Side-chain edits in a minibinder against a HEPN domain-containing protein

The target was a HEPN domain-containing protein, represented by the sequence: MRTRDVDIHKAVDYLKRAEECKNAMYRSCDEREWNASVINAVHCAIAAADAFCIWKLGIRHAGERHEDAVRLFSQTAPEDDSIRKASKHLMELLNIKSESEYGENLMKEKNAILATKHAERLFDFVQNKILK

The starting minibinder was: SLEARLLAAVASGGKMAEAMMAVLEEALKSLSVEEIIKVFDKIYKRLRREGRDKEAEKFKKTFFKFLVAVQAREEARGRRGRRRR

Predicted complex (target, then binder):
Amino acid sequence: MRTRDVDIHKAVDYLKRAEECKNAMYRSCDEREWNASVINAVHCAIAAADAFCIWKLGIRHAGERHEDAVRLFSQTAPEDDSIRKASKHLMELLNIKSESEYGENLMKEKNAILATKHAERLFDFVQNKILK
Amino acid sequence: SLEARLLAAVASGGKMAEAMMAVLEEALKSLSVEEIIKVFDKIYKRLRREGRDKEAEKFKKTFFKFLVAVQAREEARGRRGRRRR
């Protein structure tokens, strides 16, 4: 698994990036721009997962495999049941990432609604764990 | 010094978060966020080296709340009325 060391105070910056992506996700969805909404949901999830990995471990995932990124994220709190649900949200968004960027078909309203739910749940989990 | 004041806040135990926030907000009047981060990093590493993990985690969490609050205030000042469609 390929990782990079990151100073833990940088987790604030990654969380901010995730929040900005989340806001863009909502605006895109409101404008019925389903592809853009899914792309921003994916970016929100990646930044949120990175923020939490930096917060807990001082590292972020730097490889190309989705399973490795999710595995690293779940290692932040390996005996916490809530991390398992958050990890599933991350995996769902990483799986749709390739299709949203390179797939033959446009994303539809249902895709954007599901991506939005996954992204906001992952973001809320991370924000609450860091700030609560 | 900031370091001494933060170490005293850590020593306060159950009031650490409250004491830290007061010290950090006062420090922000005369120090940059970067300078404050350097002091945080020094203290955090010290707490971890001394095996004071519960104190180190509470210190880190409280400091993170401070950083988020600072970032939110800077954003509000810089983005007031700016986002238009």

All structures and outcomes described here were predicted computationally, and none was verified by experiment.

1. The binder edits F40->L, K60->N, F64->Y and L67->I were predicted to be severely damaging relative to the starting design, which remained the baseline. Binder F40 and K60 had rested against target I8, F64 against target A11, V12, W55 and I130, and L67 against target H9 and V12. The variant had no reliable pose, possibly because it brought a hydroxyl into a hydrophobic patch while reshaping the neighbouring side chains.

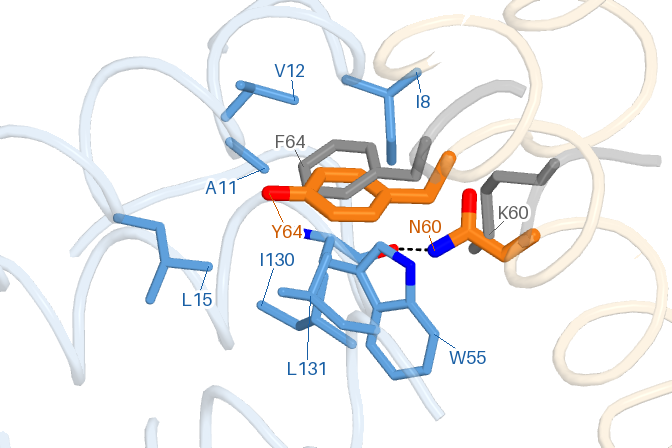
Binder edits F64->Y and K60->N near target I8, V12, W55 and I130, with old side chains in gray, new ones in orange and target residues in blue. Each close-up shows one of several predicted models, with close polar atoms joined by dashes; the discussion ignores those that don't recur across predictions.

2. Combining K60->I with K65->R gave a predicted gain, and this variant became the baseline. Binder I60 kept the contact with target I8 but gave up the lysine's packing and backbone hydrogen bond with target W55. Binder R65 hydrogen-bonded to the backbone of target L131, a residue that lysine had only grazed, and binder K61 moved its backbone hydrogen bond from target K132 to K129. These bonds may have outweighed the losses, which included binder F40 packing against target I8 and binder Q71 against target K16.

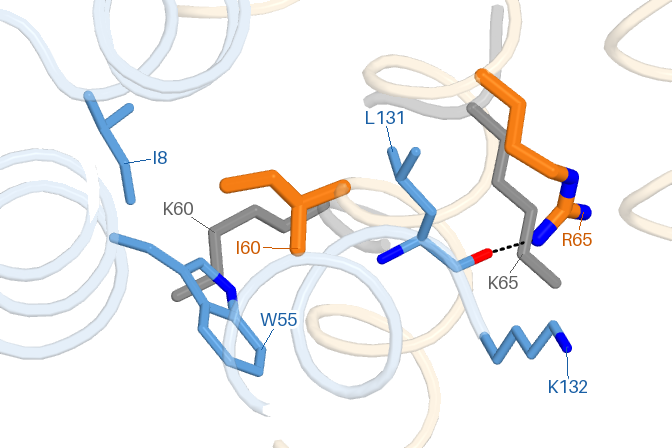
Binder edits K60->I and K65->R with target I8, W55, L131 and K132.

3. With Y44->D and F64->M, computed binding went down. Binder D44 scarcely reached target I8, where tyrosine had packed. Binder M64 retained target V12 and I130 and added H9, but lost I8, A11 and W55. The two aromatic rings probably covered this largely nonpolar surface better than their replacements did.

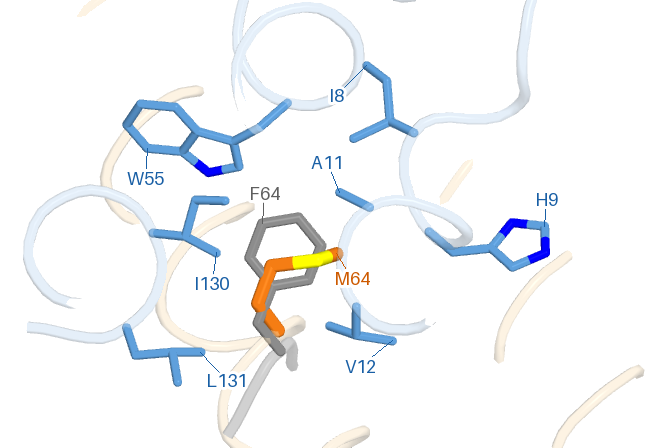
Binder edit F64->M among target I8, H9, A11, V12, W55 and I130.

4. The pair R65->V and E75->Y was predicted to weaken binding greatly, leaving no dependable pose. Valine could not supply the side-chain hydrogen bond from binder R65 to the target L131 backbone, nor tyrosine the salt bridge from binder E75 to target K16. Either loss may have contributed.

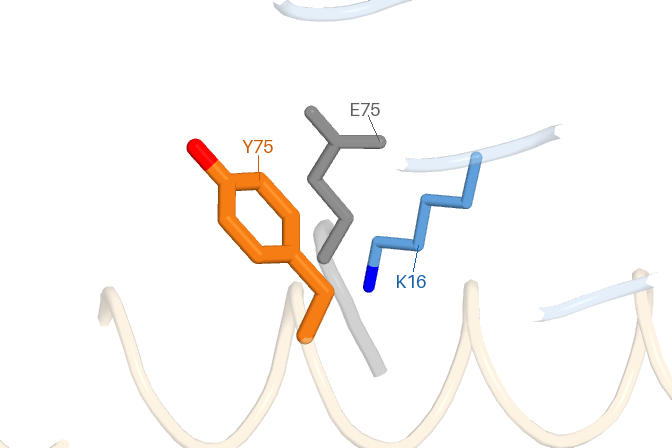
Binder edit E75->Y beside target K16.

5. Introducing K61->E and F64->L produced a large predicted loss. Binder K61 had lain against target W55, I130 and K132 while donating a hydrogen bond to the K129 backbone, which a glutamate side chain could not do. Leucine offered less surface than binder F64 to the patch between target I8 and I130. Both explanations remained tentative, since the variant could not be placed with confidence.

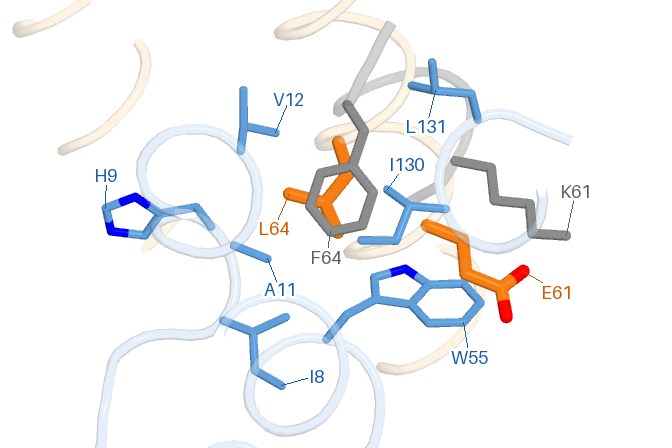
Binder edits F64->L and K61->E near target I8, V12, W55 and I130.

6. Computed binding fell sharply after I37->L, V68->E and Q71->R, and no convincing complex emerged. Binder V68 had sat against target V12 and L131, hydrophobic neighbours likely to disfavor a carboxylate. Replacing binder Q71, which hydrogen-bonded to target D13, or binder I37, which touched target H9, may have added to the cost.

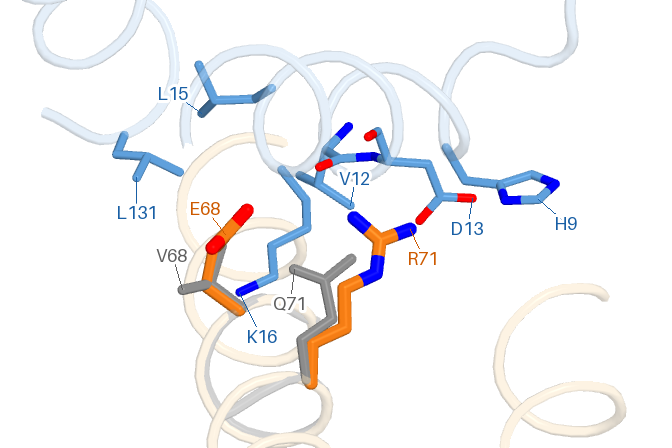
Binder edits Q71->R and V68->E, superposed on the earlier pose, with target V12, D13, K16 and L131.

7. Together, M16->L, A72->K, Q77 replacing arginine (R77->Q) and R80->S were predicted to be advantageous, and all four entered the baseline. Binder position 16 lay in helix 2, positions 72 and 77 in helix 4, and position 80 in a loop. None touched the target consistently before or after, so the contacts did not explain the gain.

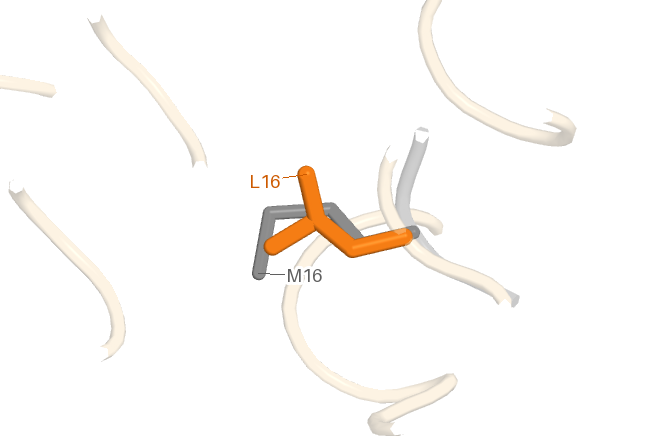
Binder edit M16->L, with no target residue near enough to be drawn.

8. A variant carrying F64->I, R65->I, Q71->S and E75->D showed a steep predicted loss and had no trustworthy pose. It replaced the broad ring of binder F64 with a smaller, branched side chain. It also shortened binder Q71 and E75, perhaps putting their polar partners, target D13 and K16, out of reach. Binder R65 had only brushed target L131 in this baseline.

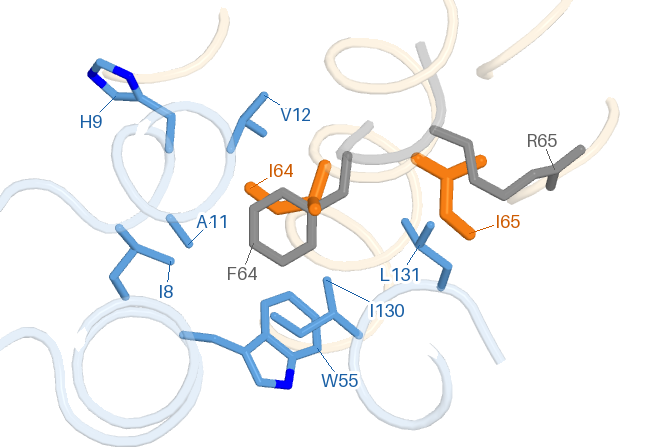
Binder edits F64->I and R65->I near target V12, W55, I130 and L131.

9. The edits K38->A, I60->K and E74->D were predicted to weaken binding. Binder positions 38 and 74 made no persistent target contact. The restored binder K60 regained its packing and backbone hydrogen bond with target W55, and binder F40 met target I8 again, but binder K61 lost its bond to the target K129 backbone. Recovering contacts therefore did not ensure a gain.

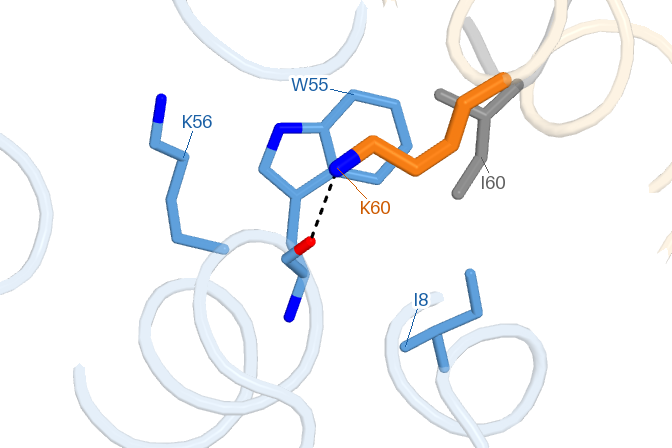
Binder edit I60->K with target I8, W55 and K56.

10. When I60->K was paired with E75->A, computed binding also went down. Binder K60 again engaged target W55, while the bond from binder K61 to target K129 disappeared. Alanine additionally removed the salt bridge to target K16, and new packing of binder Q71 against target V12 apparently did not compensate.

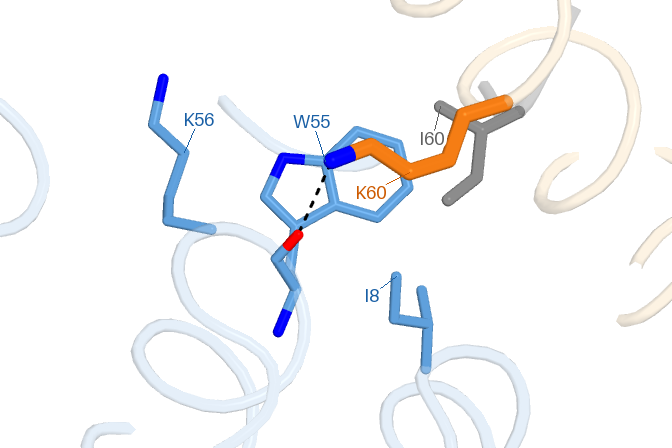
Target I8, W55 and K56 around the binder edit I60->K.

11. The set D41->E, Y44->I, L67->Y and E75->Y was predicted to be highly damaging, with no credible binding arrangement. Binder L67 had fitted against target V12, where tyrosine may have been too bulky. The variant also lacked the binder Y44 ring beside target I8 and the charge that paired with target K16. Binder D41 had made no lasting contact.

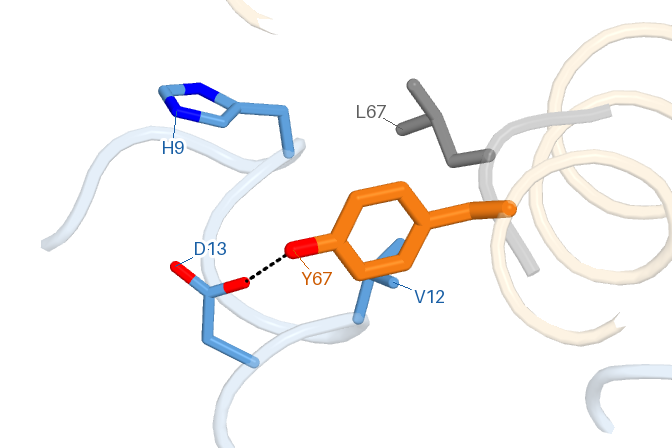
Binder edit L67->Y beside target H9, V12 and D13.

12. Applying Y44->F, E57->L, I60->W and L67->W led to a large predicted loss. Binder Y44 and I60 had contacted target I8, and binder L67 target V12, while binder E57 had only skimmed target W55. Two tryptophans could have overcrowded this face, although the pose was too uncertain to show it.

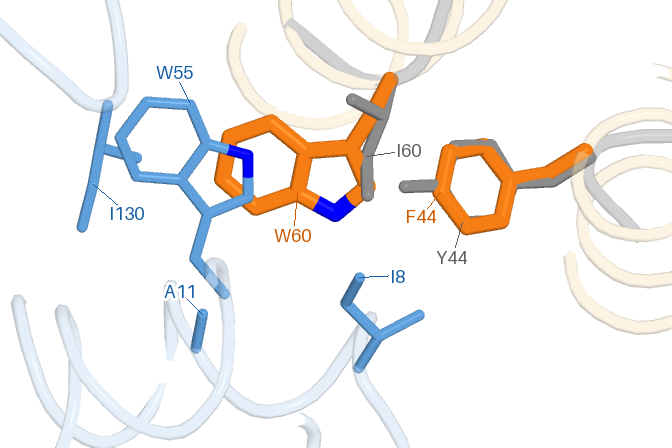
Binder edits I60->W and Y44->F, overlaid on the earlier pose, with target I8, A11, W55 and I130.

13. The combination of I60->K and R82->G was predicted to be damaging. Binder position 82, in a loop, had no stable contact with the target. Binder K60 recovered target W55, and binder F40 and F64 gained target I8 and H9, respectively, but binder K61 once more released the target K129 backbone. The contacts alone did not show why this exchange was unfavorable.

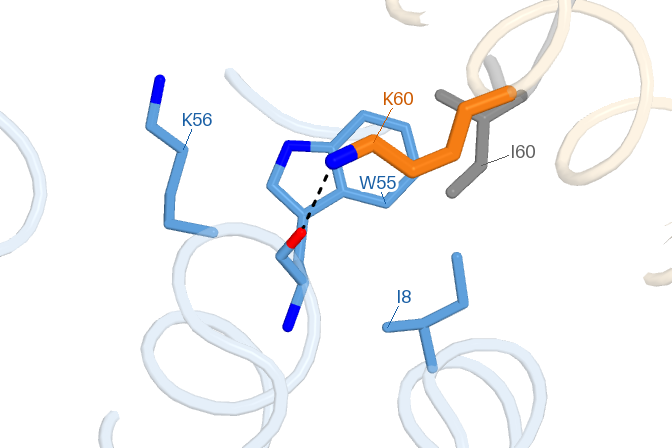
Binder edit I60->K next to target I8, W55 and K56.

14. With E57->L and E75->A, computed binding dropped steeply and the binder could not be reliably positioned. Binder E57 had made only glancing contact with target W55, so the clearest casualty was the salt bridge from binder E75 to target K16. Variant 10 had kept a pose without that bridge, however, suggesting that the extent of the damage depended on the accompanying edit.

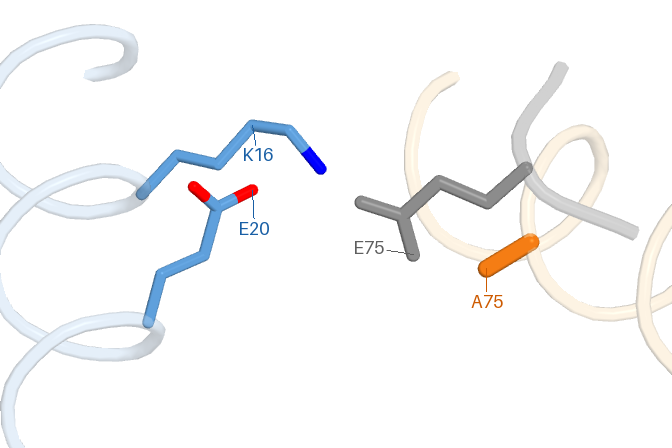
Binder edit E75->A with target K16 and E20.

15. The tyrosine edits I37->Y and E75->Y were predicted to weaken binding severely, and no well-defined complex resulted. Binder I37, in helix 3, had leaned on target H9, where a larger ring may have fitted poorly. The charge facing target K16 was removed at the same time, so the two effects could not be separated.

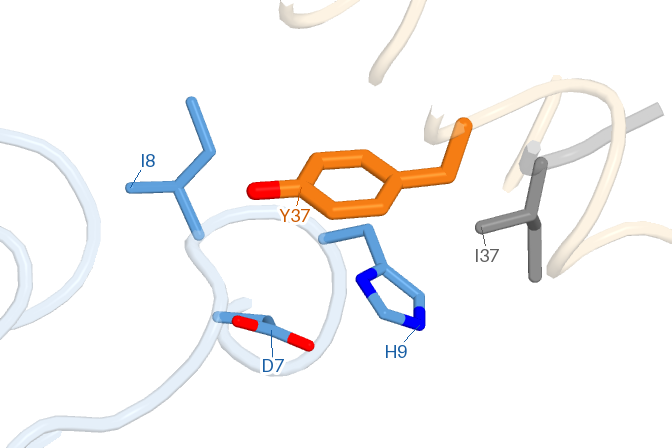
Binder edit I37->Y near target D7, I8 and H9.

16. The reversions I60->K and R65->K brought a predicted loss, consistent with variant 2. Binder K60 bonded to the target W55 backbone, and binder K65 and F40 packed against target L131 and I8, respectively. The hydrogen bond from binder K61 to target K129 was again missing, and the added contacts seemingly fell short of replacing it in this sequence.

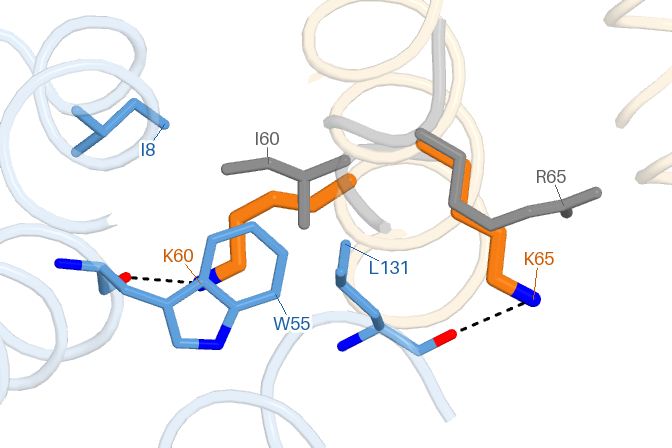
Binder edits I60->K and R65->K with target I8, W55 and L131.

17. The edits G14->D, E57->L and I60->K were predicted to strengthen binding and were carried into the baseline. Binder L57 packed against target W55, which glutamate had hardly reached, while binder K60 lay against the same tryptophan and bonded to its backbone. Binder F40 and F64 gained target I8 and H9, and binder K61 lost its bond to target K129, much as in variant 13. Leucine and lysine may have covered the indole ring well enough together to make that exchange worthwhile. A contribution from binder D14, in a loop without sustained target contact, could not be excluded.

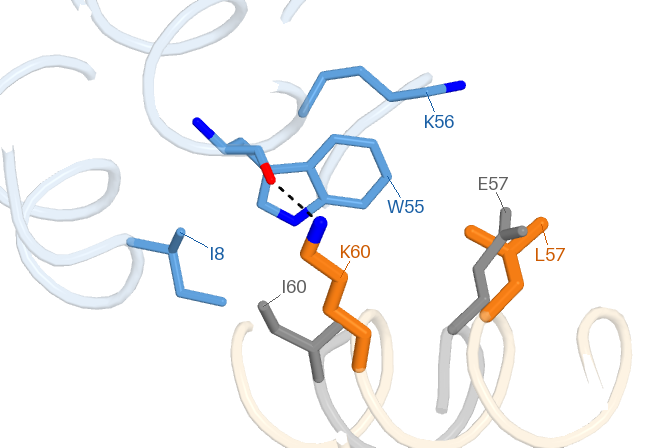
Binder edits I60->K and E57->L with target I8, W55 and K56.

Variant 17 was the best design overall, with a confidently modelled interface and a large predicted gain over the start. It retained G14->D, M16->L, E57->L, K65->R, A72->K, R77->Q and R80->S, giving the sequence: SLEARLLAAVASGDKLAEAMMAVLEEALKSLSVEEIIKVFDKIYKRLRREGRDKEALKFKKTFFRFLVAVQKREEAQGRSGRRRR

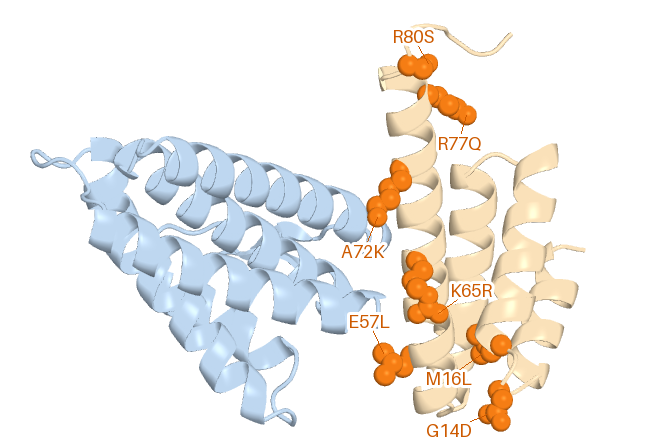
The whole final complex, with the target in pale blue, the binder in pale orange and side chains differing from the start as orange spheres.

The predictions favored a hydrophobic face on binder helix 4, centred on F64 against target I8, H9, A11, W55 and I130. Beside it, aliphatic binder L67 and V68 covered target H9, V12 and L131, while I37, F40 and Y44 from binder helix 3 met target H9 and I8. Long polar side chains suited the edges: binder K61 and R65 donated hydrogen bonds to the backbones of target K132 and L131, binder Q71 bonded to target D13, and acidic binder E75 paired with target K16 despite the nearby target E20. Near target W55, lysine at binder position 60 was favored over isoleucine only in the variant that also carried binder L57 and D14.

The predictions disfavored every variant that replaced binder F64 or E75, as well as those placing acidic residues at binder positions 44, 61 or 68, or large aromatic rings at 37, 60 or 67. Because every variant combined several edits, these preferences were inferred from patterns, and none was established for a single residue alone.